Designing an antibody Fv against Streptococcus arsenate reductase

The target is arsenate reductase from Streptococcus, possibly a single domain of it: MMYVFLGKNVAQNRELAQMLTQFQLEFELLTYDDIDETILNFCMAHTNDCFDLLTDRLQDYRSRSDISYSELCQLILSDVEKHIKFPLVIKDDVVYAGLTNAEARSLLLPKKVRFMLSRQYLSKSYHVMMARKKVS

The starting antibody Fv has these heavy-chain and light-chain variable domains: VH: EVQLVQSGAEVKKPGSSVKVSCKASGGTVKKHITSWVRQAPGQGLEWMGAILDSESITNYAQKFQGRVTITADESTSTAYMELSSLRSEDTAVYYCARKELTESYFPYWGQGTLVTVSS VL: NFMLTQPHSVSESPGKTVTISCTRSSGSITSKYVQWYQQRPGSAPTTVIYENDKRPSGVPDRFSGSIDSSSNSASLTISGLKTEDEADYYCQSYYGSGFGQVFGGGTKLTVL

The two are predicted to dock like this:
Amino acid sequence: MMYVFLGKNVAQNRELAQMLTQFQLEFELLTYDDIDETILNFCMAHTNDCFDLLTDRLQDYRSRSDISYSELCQLILSDVEKHIKFPLVIKDDVVYAGLTNAEARSLLLPKKVRFMLSRQYLSKSYHVMMARKKVS
Amino acid sequence: EVQLVQSGAEVKKPGSSVKVSCKASGGTVKKHITSWVRQAPGQGLEWMGAILDSESITNYAQKFQGRVTITADESTSTAYMELSSLRSEDTAVYYCARKELTESYFPYWGQGTLVTVSS
Amino acid sequence: NFMLTQPHSVSESPGKTVTISCTRSSGSITSKYVQWYQQRPGSAPTTVIYENDKRPSGVPDRFSGSIDSSSNSASLTISGLKTEDEADYYCQSYYGSGFGQVFGGGTKLTVL
Repeated sequence: MMYVFLGKNVAQNRELAQMLTQFQLEFELLTYDDIDETILNFCMAHTNDCFDLLTDRLQDYRSRSDISYSELCQLILSDVEKHIKFPLVIKDDVVYAGLTNAEARSLLLPKKVRFMLSRQYLSKSYHVMMARKKVS
Repeated sequence: EVQLVQSGAEVKKPGSSVKVSCKASGGTVKKHITSWVRQAPGQGLEWMGAILDSESITNYAQKFQGRVTITADESTSTAYMELSSLRSEDTAVYYCARKELTESYFPYWGQGTLVTVSS
Repeated sequence: NFMLTQPHSVSESPGKTVTISCTRSSGSITSKYVQWYQQRPGSAPTTVIYENDKRPSGVPDRFSGSIDSSSNSASLTISGLKTEDEADYYCQSYYGSGFGQVFGGGTKLTVL
């Protein structure tokens, strides 16, 4: 199951949701308002570096030694929309924060769909290479 | 406490288009979905499509893909459903329904709009 | 997409109990929540059950919903039938982005 937490960027939200719908993926749409302490702790536990979830607003805290995990979580929760990178996607217990469209196509689509797209690209590249060899 | 008021009944000729409006009053600032469901005389409910209004994210039933267009205007709290290339079998009552994005059912329904397609 | 299949009609006497089934054609009935709608002639549908077994405010507790994984079906049960329960009933589930919908064919409930 895939959960998609939308931020405030309307164009980015639309583009992601349209791509997932176009490939008939199953997902649930949520927002930053639905991120509570339970969901945040899940995301933190499933991320090797929790600052990968966070916007530039909180990156300075990476080098701080005077803040606890609990204090950082409360800071994040004080303004989730501004502190977490969106869209935030949870797919099969893997957390993706702030995906670009290219990253979403690479990481969220089923392996079968990604393989088909890759084969089309490789086929085009092969024909170009063979054409260049014949000319040279 | 949301009320949905739809545009009035319409009589259309085959091959034309119809655009039904659905205006909400007493709404919320939360993200919401407007869904369109039709019911032909003596028939069951048929889902046509839906929109996440603020994002203009649409999902259309396969049967209506290419003929239906659903839009929303947040400044007037109004959603629209346009069905093109009308046929006699498109004669139905067209309902809009609305829910908050995270709700699991549609608590608010419009009164329905009868669209009659006849030559 | 999947289909939801309901009996065309059911009937029962006032005070008795009726069960309306809703069978999913492909994929598991448990993969998405099931809603139940009641529709009286000339009116828009209203929700009587959501999230498989929950009632909206104002719906009497004689309406109940259940899921049976072994038959891949949902059921609406109405106990203590009243003549006002005579209506069409539709099951509904979601697919895709969580707002693509499938309705069952509908069941006409007659209270004799």

The site includes a stretch of target loop and strand from Gln24 to Thr31, where the hydrophobic Phe27, Leu29 and Leu30 lie among the acidic Glu26 and Glu28. Target helices add Val10, Asn13, Arg14, Ala17, Gln18, Thr21 and Asp34. Residues are numbered sequentially along each chain, without an antibody numbering scheme.

All structures and binding outcomes here come from computation, and none has been measured. Each variant is made from and compared with the baseline, the best design so far.

The first variant combines heavy-chain p.Asn59His in CDR-H2 with light-chain p.Ser97Val in CDR-L3, and is predicted to bind worse. In the baseline, heavy-chain Asn59 only grazes target Thr21, while light-chain Ser97 rests against target Phe27. Valine might seem a natural partner for an aromatic ring, but the variant cannot be placed reliably, so its contacts are unknown. Neither replacement can be blamed alone, and both are dropped.

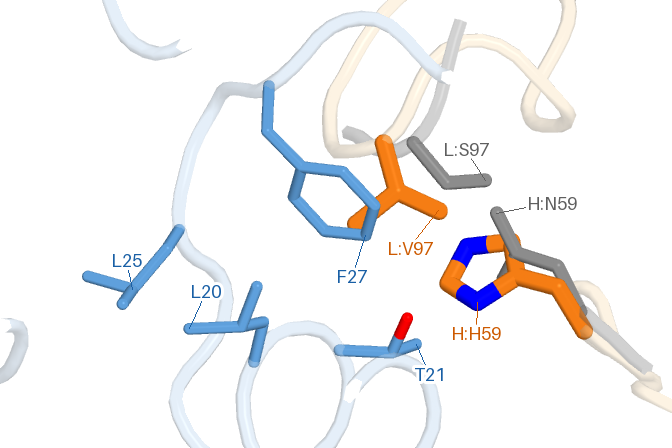
Light-chain p.Ser97Val and heavy-chain p.Asn59His are overlaid on the earlier pose near target Thr21 and Phe27, with old side chains gray, new ones orange and target residues blue. These views use one predicted model apiece and draw its polar contacts as dashes; a bond that most other predictions lack is treated as absent in the text.

Pairing heavy-chain p.Leu101Asn in CDR-H3 with light-chain p.Tyr95Arg in CDR-L3 is expected to hurt. Heavy-chain Leu101 lies against target Leu29 and Leu30, whereas light-chain Tyr95 just brushes target Glu26. The variant has no dependable pose. A polar amide is plausibly a poor partner for two leucines, though the arginine could also contribute. The baseline stands.

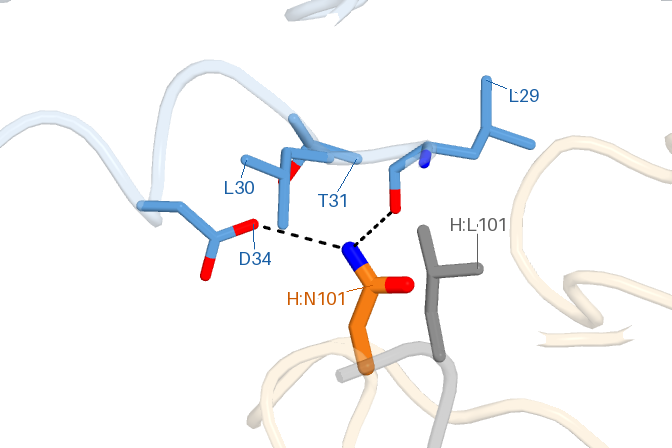
Heavy-chain p.Leu101Asn is shown with target Leu29, Leu30, Thr31 and Asp34.

Light-chain p.Ser31Tyr, in CDR-L1, is predicted to diminish binding. The serine has only marginal contact with target Met1, and where the much larger tyrosine would sit is uncertain. The contacts do not explain this result, and serine stays.

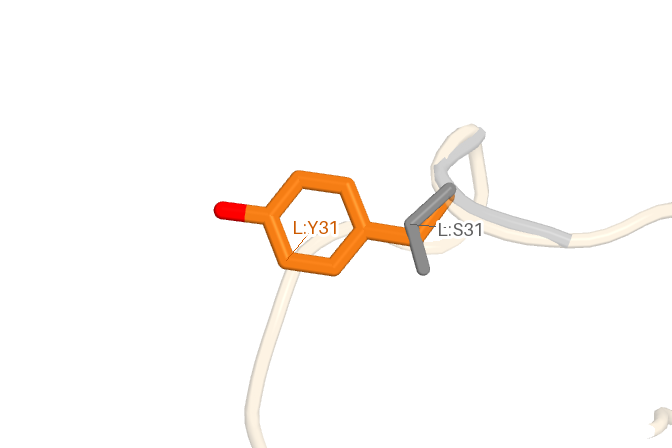
Light-chain p.Ser31Tyr is overlaid on the earlier pose, with no target residue near enough to draw.

With light-chain p.Gly98Asn in CDR-L3, the antibody is predicted to bind better. The glycine scarcely reaches target Phe27 and Glu28. Asparagine lies against target Glu28 and Leu29, makes a backbone-to-backbone hydrogen bond with Phe27, and hydrogen-bonds to the backbone of Leu29. An exposed strand offers backbone groups that a small polar residue can satisfy, which may account for the gain. Elsewhere, light-chain Lys32 loses its salt bridge to target Glu28, and light-chain Gly96 loses its backbone hydrogen bond to target Glu26. Despite those losses, this variant becomes the baseline.

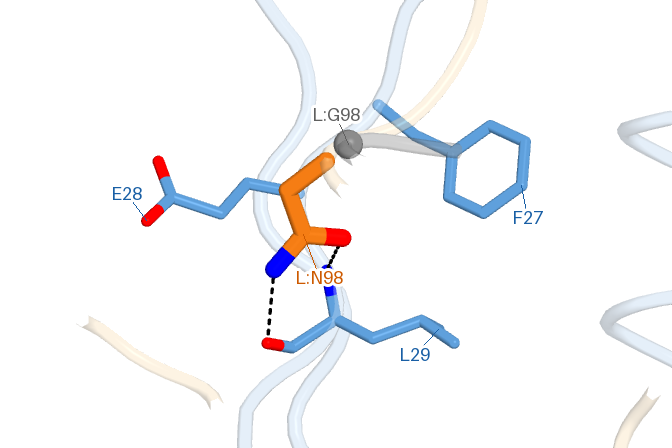
Light-chain p.Gly98Asn is shown beside target Phe27, Glu28 and Leu29.

Light-chain p.Asn98Asp together with light-chain p.Phe99His is predicted to be severely damaging. In the baseline, Asn98 holds the target strand and its neighbor Phe99 leans on target Leu29; neither new residue can be located with confidence. Aspartate lacks the amide's hydrogen-bond donor and would bring negative charge near target Glu28, while histidine is less hydrophobic than phenylalanine. Either effect could matter, and neither replacement is kept.

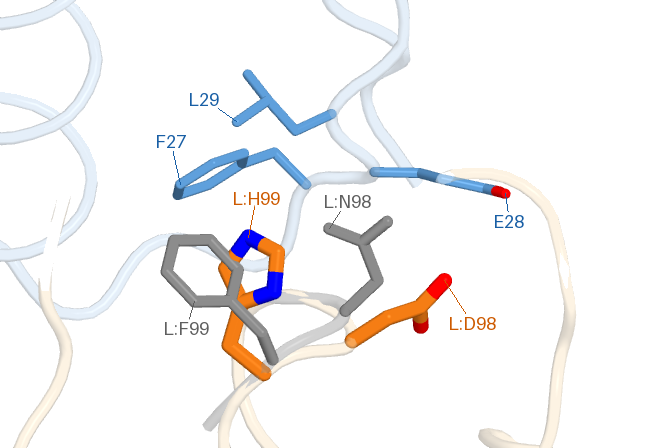
Light-chain p.Asn98Asp and p.Phe99His appear with target Phe27, Glu28 and Leu29.

Heavy-chain p.Ile57Asp, in CDR-H2, makes the antibody far less likely to bind, by the model. The isoleucine sits against Arg14 and Ala17 on a target helix. A nearby arginine can make an acid look attractive, but arginine also has a hydrocarbon stem that suits nonpolar neighbors. No reliable pose emerges, so the loss of hydrophobic contact is only a likely explanation. Isoleucine remains.

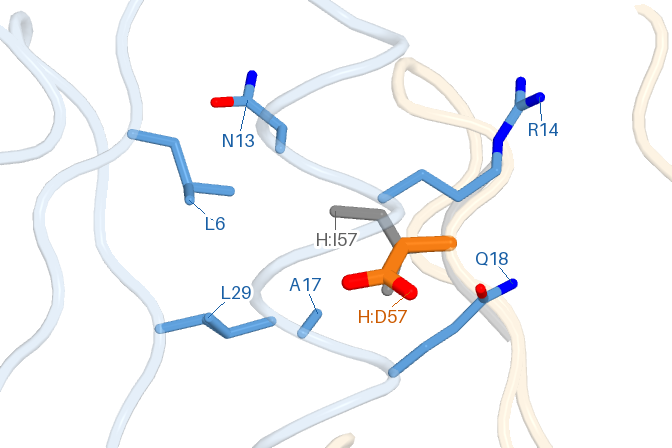
Heavy-chain p.Ile57Asp is overlaid on the earlier pose near target Asn13, Arg14 and Ala17.

At the same position, heavy-chain p.Ile57Trp is predicted to bind much worse. Isoleucine's fit against target Arg14 and Ala17 gives way to an uncertain arrangement. Tryptophan is largely hydrophobic, so that property alone seems insufficient: its broad, rigid ring may not fit where a compact branched side chain does. The baseline is unchanged.

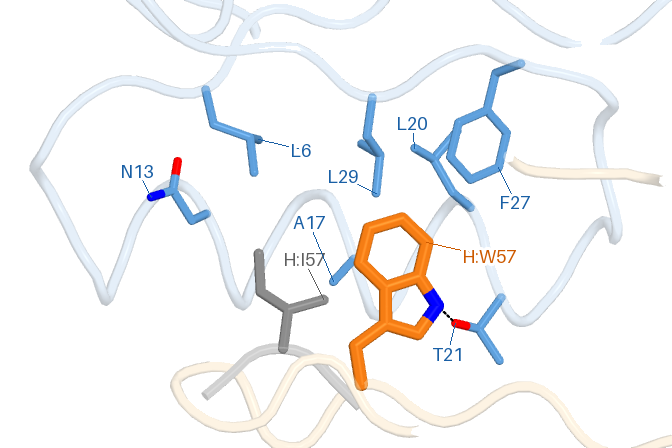
Heavy-chain p.Ile57Trp is shown among target residues including Asn13, Ala17, Leu20 and Leu29.

Heavy-chain p.Ile57Glu is expected to hurt greatly and is not carried forward. Glutamate reaches farther than aspartate, yet no trustworthy pose replaces isoleucine's contacts with target Arg14 and Ala17. Taken together, the three replacements suggest that this spot needs both nonpolar character and moderate size.

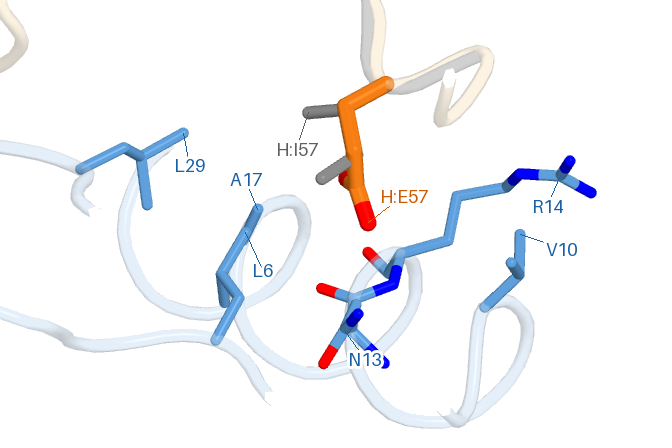
Heavy-chain p.Ile57Glu is overlaid on the earlier pose near target Val10, Asn13, Arg14 and Ala17.

Heavy-chain p.Asn59Gly is predicted to be tolerated, leaving binding about the same. Asparagine's glancing contact with target Thr21 disappears, and glycine makes no steady contact of its own. This side chain therefore seems to contribute little. With nothing gained, the baseline keeps asparagine.

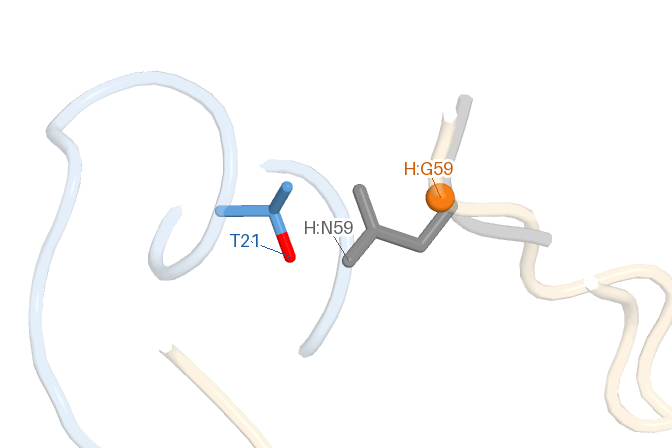
Heavy-chain p.Asn59Gly is shown beside target Thr21.

The variant carrying heavy-chain p.Ser56Gly and light-chain p.Gly96Asn is predicted to bind about as well as the baseline. Heavy-chain position 56, in CDR-H2, only skims target Arg14 with either residue. Light-chain Asn96 preserves the glycine's backbone-to-backbone hydrogen bond with target Phe27 and adds contact with target Gln24. Backbone bonds can survive a change of side chain, which may explain the tolerance. Neither replacement is adopted.

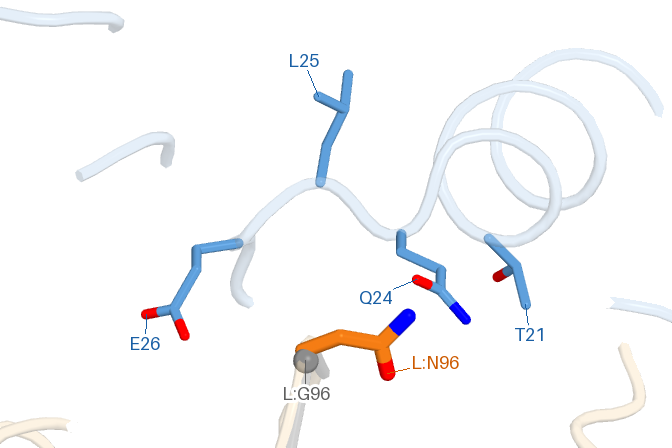
Light-chain p.Gly96Asn is shown near target Gln24, Leu25 and Glu26, with the old binder overlaid on the new pose.

Heavy-chain p.Leu101Trp is predicted to diminish binding sharply. Leucine nestles against target Leu29 and Leu30, while the tryptophan variant has no well-defined placement. As at heavy-chain position 57, a bulky ring may disrupt a hydrophobic contact that suits a smaller shape. Leucine is retained.

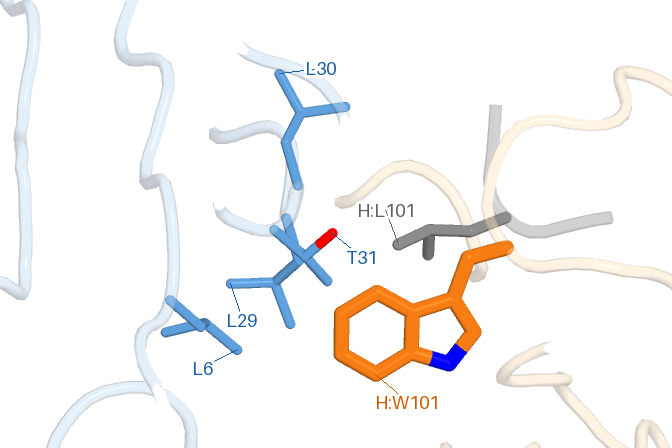
Heavy-chain p.Leu101Trp appears with target Leu6, Leu29, Leu30 and Thr31.

Heavy-chain p.Leu52Pro, in CDR-H2, is predicted to be highly damaging. The leucine makes only faint contact with target Leu6, so losing that contact hardly explains the size of the effect. Proline restricts the backbone and removes its amide hydrogen, and might distort the loop that carries heavy-chain Ile57. The variant's pose is too uncertain to confirm this, and the baseline stands.

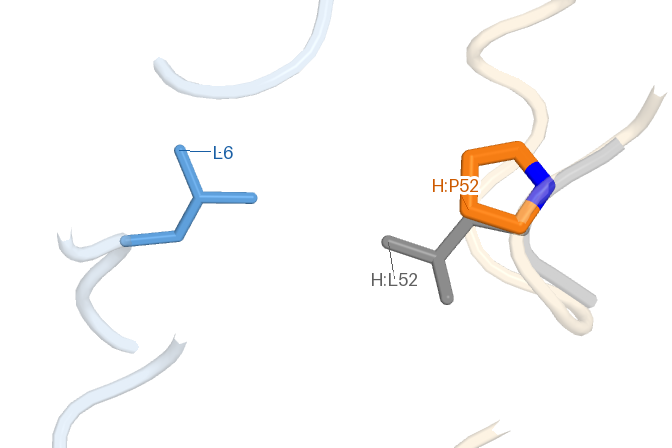
Heavy-chain p.Leu52Pro is overlaid on the earlier pose beside target Leu6.

Combining heavy-chain p.Glu55Gln in CDR-H2 with light-chain p.Ser97Asn is predicted to be advantageous. Glutamine keeps glutamate's hydrogen bond to target Asn13 but gives up contact with target Val10. The light-chain asparagine rests against target Phe27, as serine does. The new contacts appear elsewhere: heavy-chain Lys31 in CDR-H1 gains a hydrogen bond to target Thr31 and a salt bridge with target Asp34, and heavy-chain Ile57 now reaches target Leu29. The interface may settle a little differently, though neither replacement can take the credit alone. Both enter the baseline.

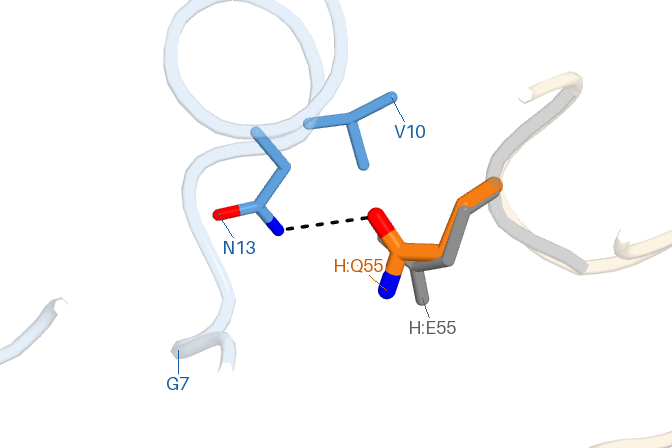
Heavy-chain p.Glu55Gln is shown with target Gly7, Val10 and Asn13.

With heavy-chain p.Leu101Glu, the antibody is much less likely to bind, by the model. Leucine still lies against target Leu29 and Leu30 in the baseline, and the glutamate variant cannot be positioned reliably. Burying a charge against those leucines would probably be costly, so leucine stays.

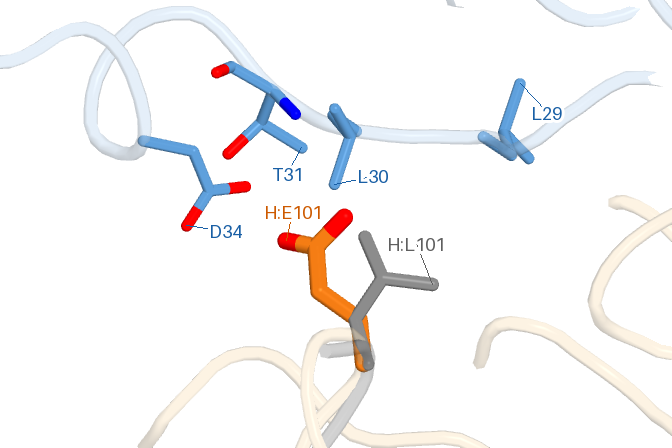
Heavy-chain p.Leu101Glu is overlaid on the earlier pose near target Leu29, Leu30, Thr31 and Asp34.

Heavy-chain p.Leu52Phe is predicted to boost binding. In the current baseline, the leucine only just meets target Leu29, whereas phenylalanine presses against both Leu29 and Thr31. The ring probably fills space that leucine leaves open, without the backbone restriction that proline imposes. This replacement is carried forward.

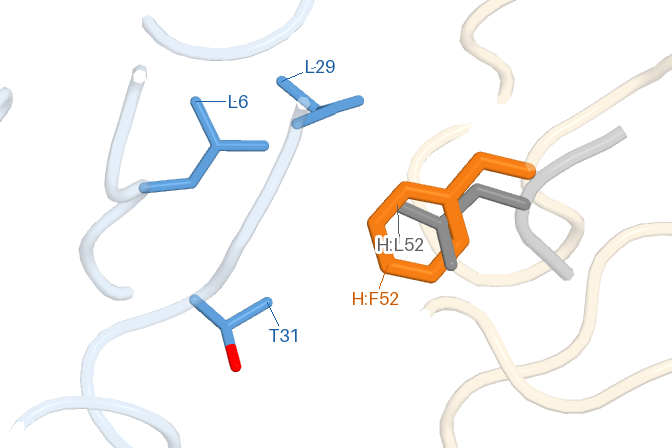
Heavy-chain p.Leu52Phe is shown with target Leu6, Leu29 and Thr31.

That variant is the best overall, with a confidently modelled interface, and is predicted to bind far better than the start. It carries heavy-chain p.Leu52Phe and p.Glu55Gln with light-chain p.Ser97Asn and p.Gly98Asn: VH: EVQLVQSGAEVKKPGSSVKVSCKASGGTVKKHITSWVRQAPGQGLEWMGAIFDSQSITNYAQKFQGRVTITADESTSTAYMELSSLRSEDTAVYYCARKELTESYFPYWGQGTLVTVSS VL: NFMLTQPHSVSESPGKTVTISCTRSSGSITSKYVQWYQQRPGSAPTTVIYENDKRPSGVPDRFSGSIDSSSNSASLTISGLKTEDEADYYCQSYYGNNFGQVFGGGTKLTVL

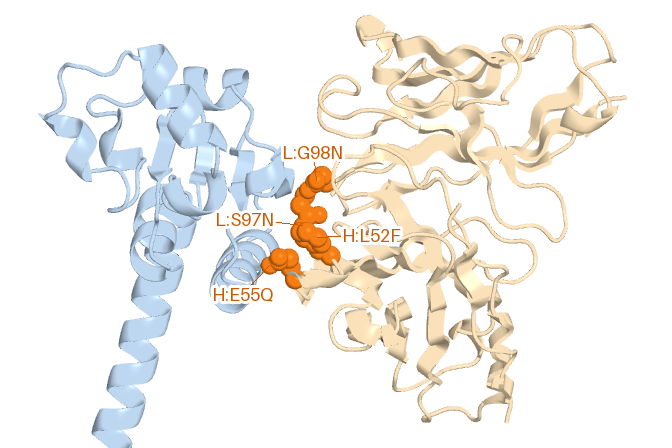
The final complex is shown with the target pale blue, the antibody pale orange and the side chains that differ from the start as orange spheres.

The predictions favor a binder that surrounds target Leu29 with well-fitted hydrophobic side chains: aromatic rings at heavy-chain 52 and light-chain 99, and medium-sized aliphatic residues at heavy-chain 57 and 101. They also favor hydrogen bonds to the target backbone, from light-chain 96 to Phe27 and from a neutral asparagine at light-chain 98 to Leu29. Around this core, heavy-chain Lys31 and light-chain Lys32 pair with target Asp34 and Glu26 respectively, and amides at heavy-chain 55 and light-chain 97 are favored in combination. The choices most clearly disfavored are acids or tryptophan at heavy-chain 57 and 101, proline at heavy-chain 52, and light-chain Asp98 together with His99.